Interviewer: The target is a DUF4280 domain-containing protein from Planctomycetota, possibly just one domain of it.

Its sequence is: MAGNAVNSGTSTIKCSYGSAPVPFLNVENPSYMVGETPGGTIGNAIPFTNIPTFGQCMCMDNPENAAFDETGVYAPCVPVTESWIPDEPNITFQGLPVLDKATKCMCDWGGEISVETASEIGDFVS

The starting minibinder is: SERMMKELVRMMREANVELQKYNKIYIEYVMKGDLEKADKAKKIAEELWEKWRELKRMFKEAEQ

In silico complex, binder last:
């Protein structure tokens, strides 16, 4: 069901051009809890910190892939992200919409970052 | 040269492998709650990203 809250470490995210899913992480804002780990808000979109690399980036619009035709080497994924697009913008923590299973984040290169697995906890039950 | 370009490609692949290794270490330390070690691993991954980009730049220069 869309609406299950995303939490740190337990929930996983994937990129449409990435080679593997990774855990979503929230290390900086531990006060919003979903189960035993912090939940996410739309501000938890910091590359490496909150959104670990998805392995390789297979998007050919990524300028770091400019040498792929000659090298056969995809760039490592370093997402270029600013904010998640909320599913339920009226469900907030300290004024920021929270993340749930239907939340998306767009990488500047055109990759869609989405939730692979979320918590079992609904974002309107907190 | 062609030999140098092949060596640069090998180094780019190795840097990417090492970056993924330190990204995994970062994740593991965050999940363990050891944020000091997590930050060190993240900084190494960021350095490996810069190394990868420098190797790509060197490849492009050697190509033409």
């Amino acid at each position: 069901m869309a609406g299950n809250a995303v939490n740190s470490g337990t929930s996983t995210i994937k990129c449409s051009y990435g080679s593997a899913p990774v855990p979503f992480l929230n290390v900086e804002n531990p006060s919003y809890m979903v189960g035993e780990t912090p939940g996410g808000t739309i501000g938890n979109a910091i590359p490496f910190t909150n959104i670990p690399t998805f392995g390789q980036c297979m998007c050919m619009d990524n300028p770091e892939n400019a040498a792929f035709d000659e090298t056969g080497v995809y760039a490592p994924c370093v997402p270029v992200t600013e904010s998640w697009i909320p599913d339920e913008p009226n469900i907030t923590f300290q004024g920021l919409p929270v993340l749930d299973k239907a939340t998306k984040c767009m990488c500047d290169w055109g990759g869609e970052i989405s939730v692979e697995t979320a918590s079992e906890i609904g974002d309107f039950v907190s | 040269s062609e030999r140098m370009m092949k060596e640069l490609v090998r180094m780019m692949r190795e840097a990417n492998v090492e970056l993924q290794k330190y990204n995994k270490i970062y994740i593991e330390y965050v999940m363990k709650g050891d944020l000091e070690k997590a930050d060190k691993a993240k900084k190494i991954a960021e350095e490996l990203w810069e190394k990868w980009r420098e190797l790509k730049r060197m490849f492009k220069e050697a190509e033409q």

What is the site like?

Designer: It is mostly loops, including target F48, T53 and P76, beside a helical stretch bearing the acidic E64 and E70. The binder lays two helices across it. Every structure here, and every gain, loss or neutral effect, is a computational estimate rather than a measurement. Each variant is built on and compared with the best design so far, the parent sequence.

Interviewer: What does L35F do in the binder's second helix?

Designer: Computed binding goes down sharply. Both side chains rest against target V27, while distant binder residues K56 and F59 lose packing on target A67 and E70. The ring may fit poorly, but the local contacts don't explain so large a drop.

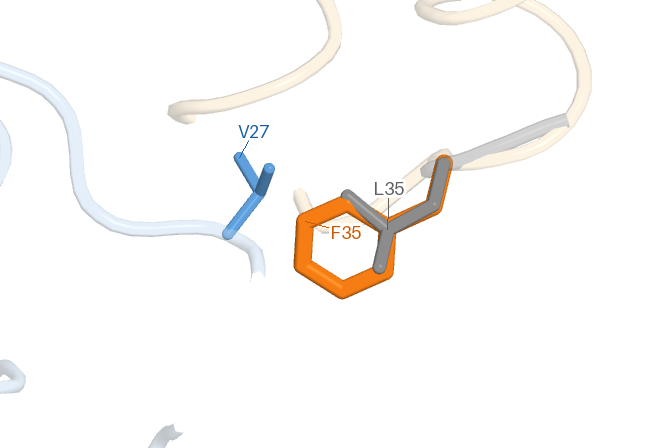
L35F beside target V27, with the old side chain gray, the new one orange and target residues blue. Dashes in these pictures mark polar contacts in a single prediction; the discussion ignores those that don't recur across predictions.

Interviewer: And I27L, in the first helix?

Designer: It is predicted to bind far worse. Isoleucine nestles against target P23 and P52, whereas the leucine variant cannot be placed reliably. The two are the same size, so shape probably matters here.

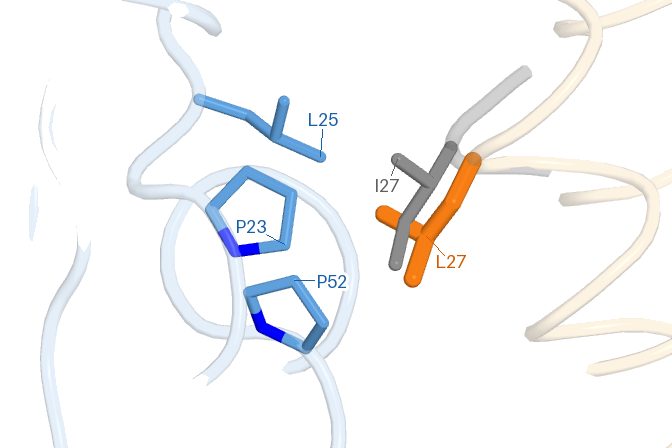
I27L with target P23, L25 and P52.

Interviewer: What about Y26E+F59W, one edit in each helix?

Designer: The modelled interface deteriorates. Tyrosine lies against target L25, F48 and T49 and hydrogen-bonds to the T49 backbone, while glutamate only grazes F48. Tryptophan loses phenylalanine's hold on target E70 and T71. Either loss could be responsible.

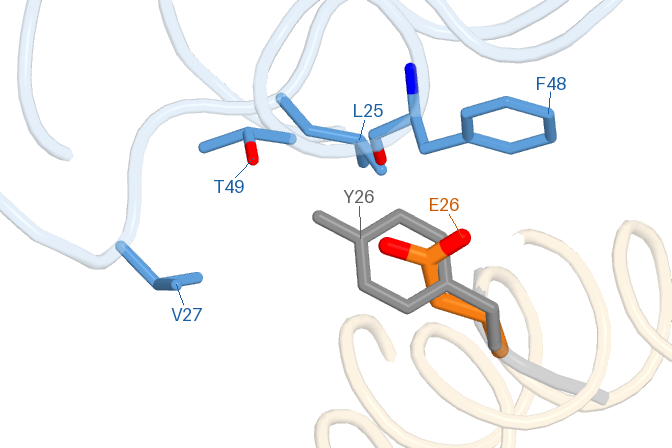
Y26E with target L25, V27, F48 and T49.

Interviewer: How does K56N fare in the second helix?

Designer: Computed binding is about level. Lysine's salt bridge to target E64 and packing on A67 give way to hydrogen bonds with E64's side chain and backbone, apparently an even trade. The parent sequence stays.

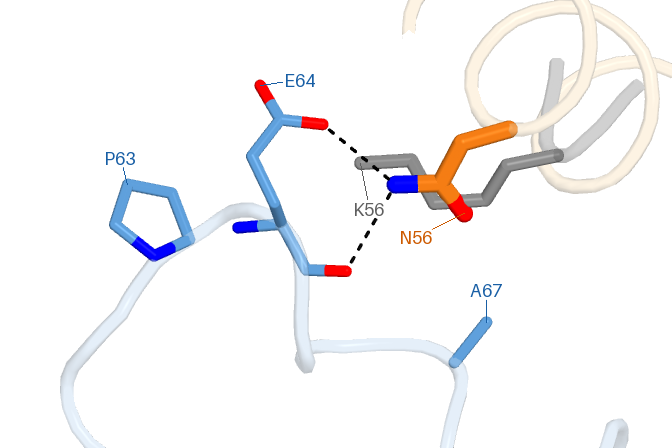
K56N with target P63, E64 and A67.

Interviewer: What happens with M12F+I27V?

Designer: This variant is predicted to bind much worse, and its placement is uncertain. Methionine only brushes target V73, while isoleucine meets target P23 and P52. The shorter valine may underfill that spot, but the new ring could also be at fault.

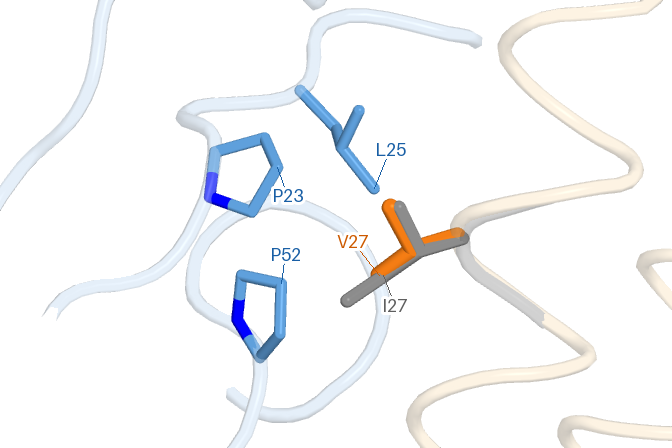
I27V with target P23, L25 and P52.

Interviewer: And K60P, near the second helix's end?

Designer: Computed binding goes down. Lysine's faint contact with target A66 and A67 disappears, and nearby binder R53 and K56 lose packing, despite new contacts elsewhere. Proline lacks a backbone amide hydrogen and may distort the helix.

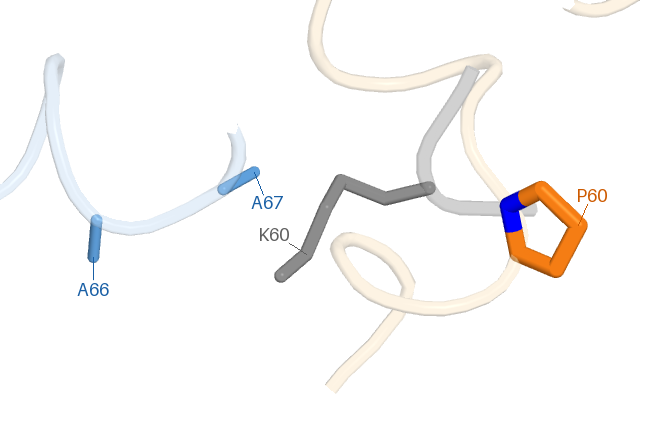
K60P with target A66 and A67.

Interviewer: What comes of W49F, midway along that helix?

Designer: The modelled interface improves, and this becomes the parent sequence. Phenylalanine keeps tryptophan's contacts with target E64, P76 and V78, while binder M12 gains target T71 and binder W52 gains target V73. The smaller ring may let the helices settle closer.

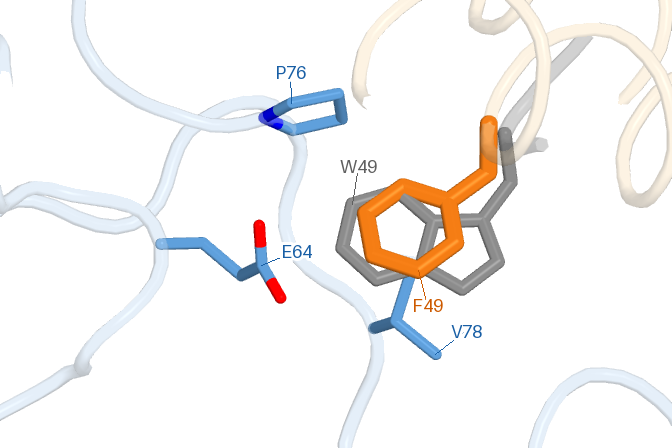
W49F with target E64, P76 and V78.

Interviewer: How about K60A?

Designer: Computed binding hardly moves, so the edit is not kept. Lysine only skims target A67 and E70, and alanine makes no lasting contact. This suggests that proline's cost comes from the backbone rather than from removing lysine.

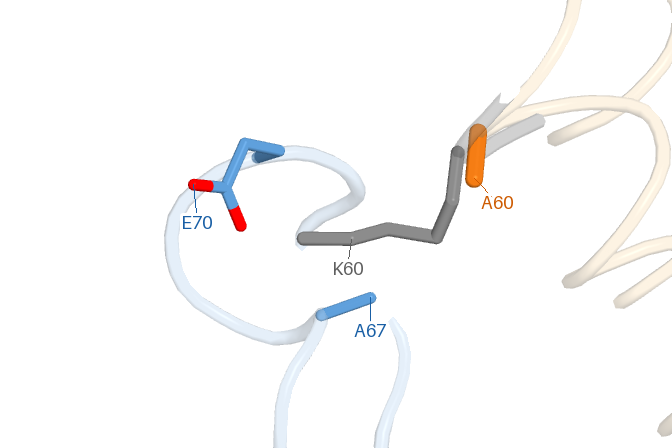
K60A with target A67 and E70.

Interviewer: What does N23R+Y26K+F59M give?

Designer: Computed binding goes down steeply, leaving no dependable bound arrangement. The edits replace asparagine and tyrosine, which hydrogen-bond to the backbone of target T53 and T49 respectively, and the ring against target E70 and T71. Their effects cannot be separated.

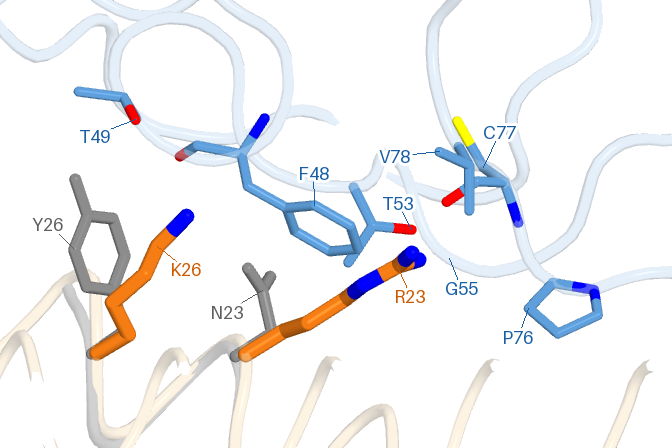
Y26K and N23R laid onto the parent sequence's pose, with target residues including F48, T49 and T53.

Interviewer: And R53Y, in the second helix?

Designer: It is predicted to bind about as well, and is not carried forward. Arginine's salt bridge to target E64 goes, and tyrosine meets target V80 instead. The binder shifts, with its first helix trading target T71 and V73 for P63 and E64, which may compensate.

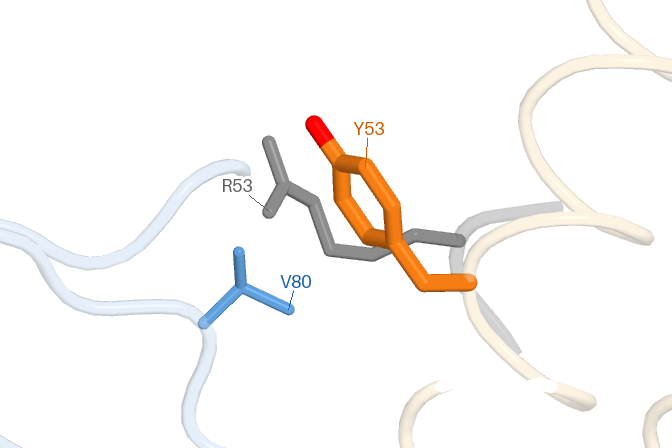
R53Y with target V80, the old binder laid onto the new pose.

Interviewer: What about K60I+E63L?

Designer: Computed binding goes up, and both edits join the parent sequence. Isoleucine sits against target A67, which lysine scarcely reaches. Leucine packs against target E70, where glutamate puts two negative charges together. Added packing and relief of repulsion are both plausible, but neither edit is tested alone.

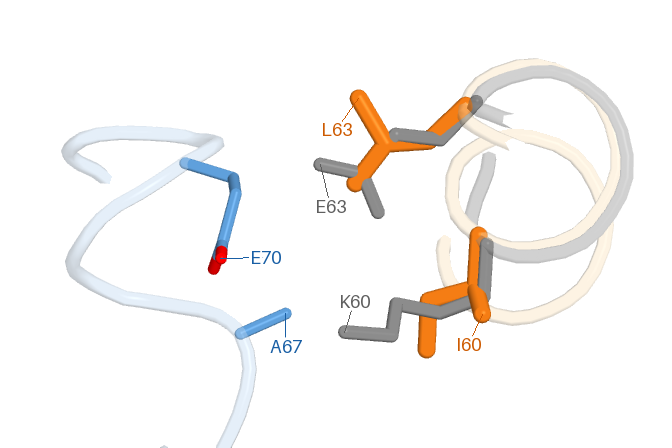
K60I and E63L with target A67 and E70.

Interviewer: How does V30I+M31W+K56M turn out?

Designer: It is predicted to bind worse. Isoleucine keeps valine's contacts with target L25 and V27, and tryptophan adds target T10 to the existing G9 contact. Binder M56 touches target E64 and A67 but lacks lysine's salt bridge and hydrogen bond to E64. Since asparagine is tolerated there, losing polar bonding may be the cost, though the added bulk could matter too.

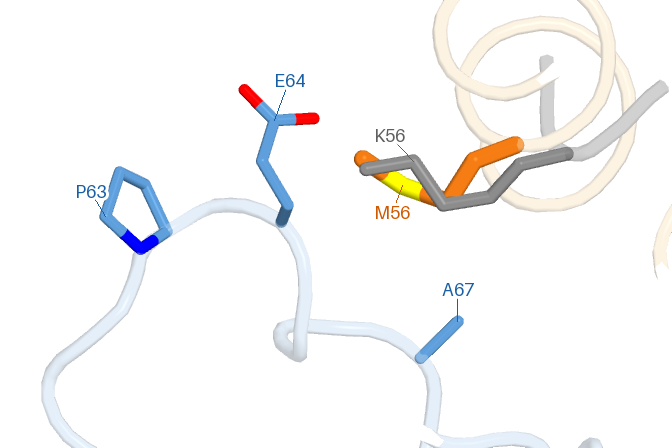
K56M with target P63, E64 and A67.

Interviewer: And V9L+N16E+F49H?

Designer: Computed binding holds roughly steady, so the parent sequence stands. Leucine, like valine, meets target T71, and binder position 16 switches from target P76 to Q56. Histidine keeps target P76, loses V78 and hydrogen-bonds to E64. Binder Y26 also exchanges target L25 and T49 for a bond to the F48 backbone. Gains and losses may cancel.

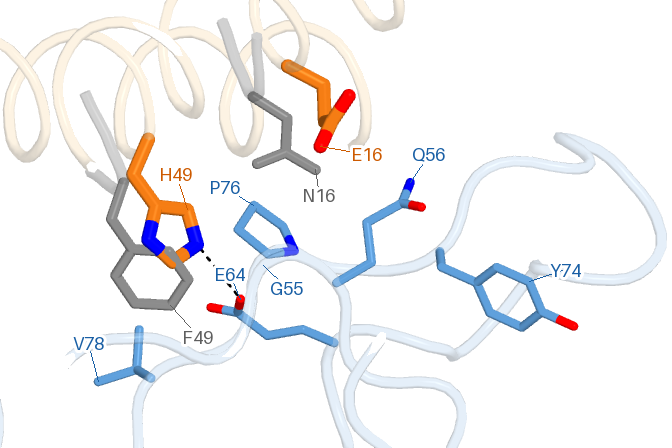
F49H and N16E with target residues including Q56, E64, P76 and V78.

Interviewer: What follows from L35S+F59T?

Designer: Here the modelled interface deteriorates. Serine gives up leucine's now marginal contact with target V27. Threonine just brushes target T71, where phenylalanine covers both E70 and T71. Both edits shed nonpolar surface, a likely reason.

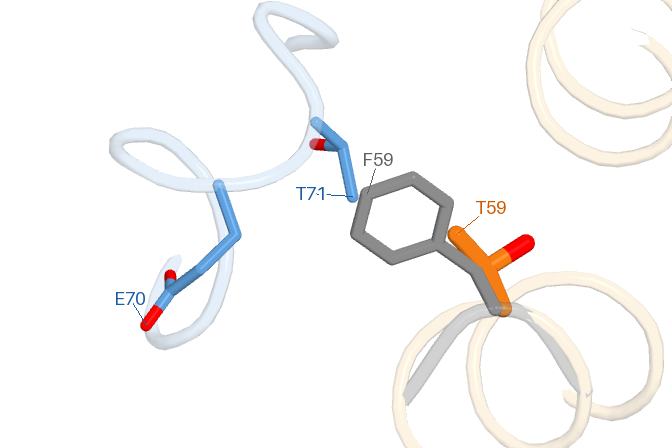
F59T with target E70 and T71.

Interviewer: What about L19F+Y26R, both in the first helix?

Designer: Predicted binding is essentially unchanged, and neither edit is kept. Phenylalanine adds target T53 to leucine's contact with P76. Arginine loses tyrosine's contacts with target L25 and T49, but lies along F48 and bonds to its backbone. Arginine may be a passable substitute, or the new ring may offset a loss.

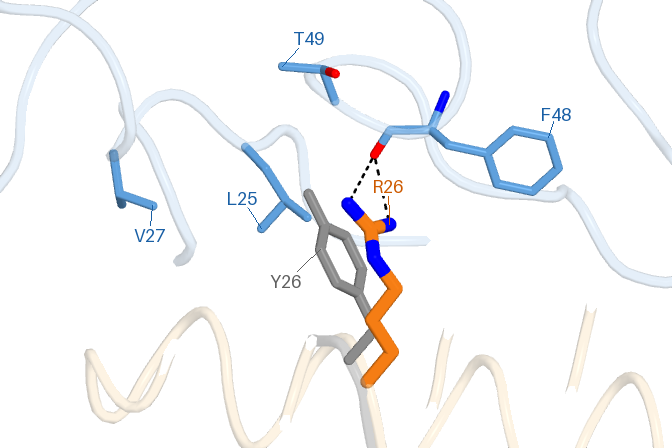
Y26R with target L25, V27, F48 and T49.

Interviewer: And Y26L+F59N?

Designer: The modelled interface deteriorates badly. Leucine retains only target F48, without tyrosine's hydrogen bond, and asparagine retains target T71 but not E70. Binder K56 also loses its bond to the target E64 backbone. Removing both rings probably loosens both ends of the interface.

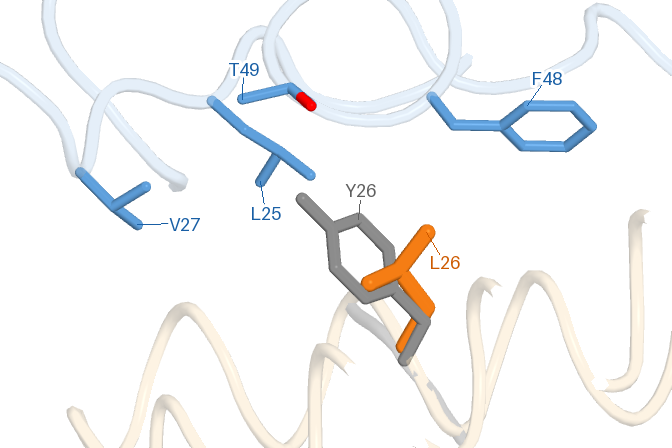
Y26L with target L25, V27, F48 and T49.

Interviewer: How does R13K+N23Q+L35M fare?

Designer: It is predicted to bind better and becomes the parent sequence. Lysine keeps arginine's contact with target V73. Asparagine by now only rests on target T53, whereas the longer glutamine bonds to that residue's backbone and also reaches target F48 and P52. Flexible methionine firms up the contact with target V27. These gains plausibly outweigh binder Q20's lost bond to target G55, though no single edit can take the credit.

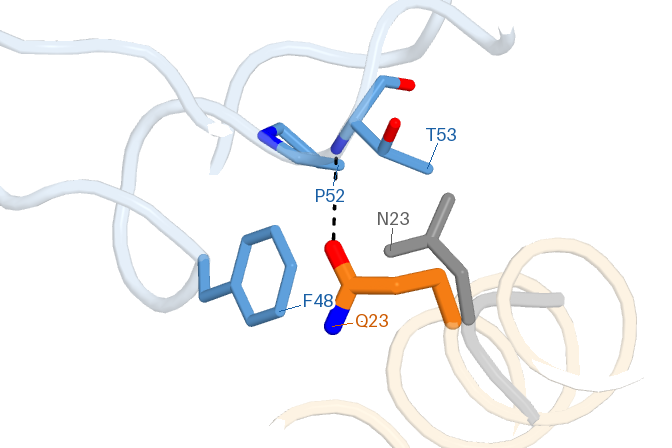
N23Q with target F48, P52 and T53.

Interviewer: Which design is best overall?

Designer: That one, carrying R13K+N23Q+L35M+W49F+K60I+E63L. It is predicted to bind far better than the starting design, with a confidently modelled interface.

Its sequence is: SERMMKELVRMMKEANVELQKYQKIYIEYVMKGDMEKADKAKKIAEELFEKWRELKRMFIEALQ

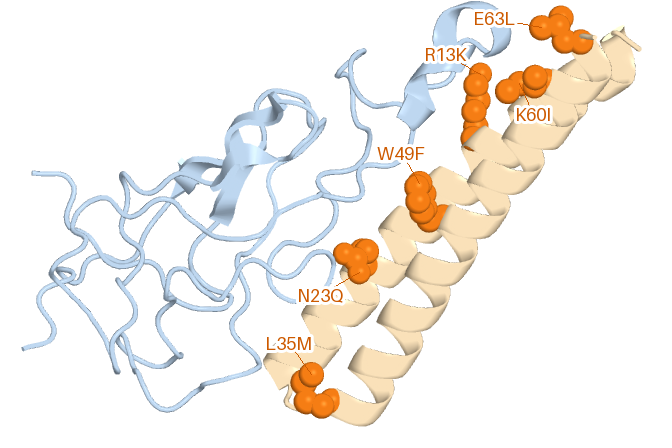
The final complex, with the target pale blue, the binder pale orange and side chains that differ from the start as orange spheres.

Interviewer: So what does this target want from a binder?

Designer: Along the first helix, the predictions favor nonpolar packing combined with hydrogen bonds to the target's loop backbone. That means isoleucine at binder position 27 against target P23 and P52, tyrosine at 26 bonding to target T49, and glutamine at 23 bonding to target T53, although the last two are only changed alongside other edits.

On the second helix, they favor phenylalanine over tryptophan at 49, beside binder W52 over target P76, and a polar partner for target E64 at 56. They also favor keeping phenylalanine at 59, with nonpolar side chains at 60 and 63 and a slender one such as methionine at 35, again judging from combined edits.

The predictions argue against leucine at binder position 27, phenylalanine at 35, proline at 60 and probably an acid facing target E70. Every variant that replaces the binder's Y26 and F59 together is also predicted to bind worse.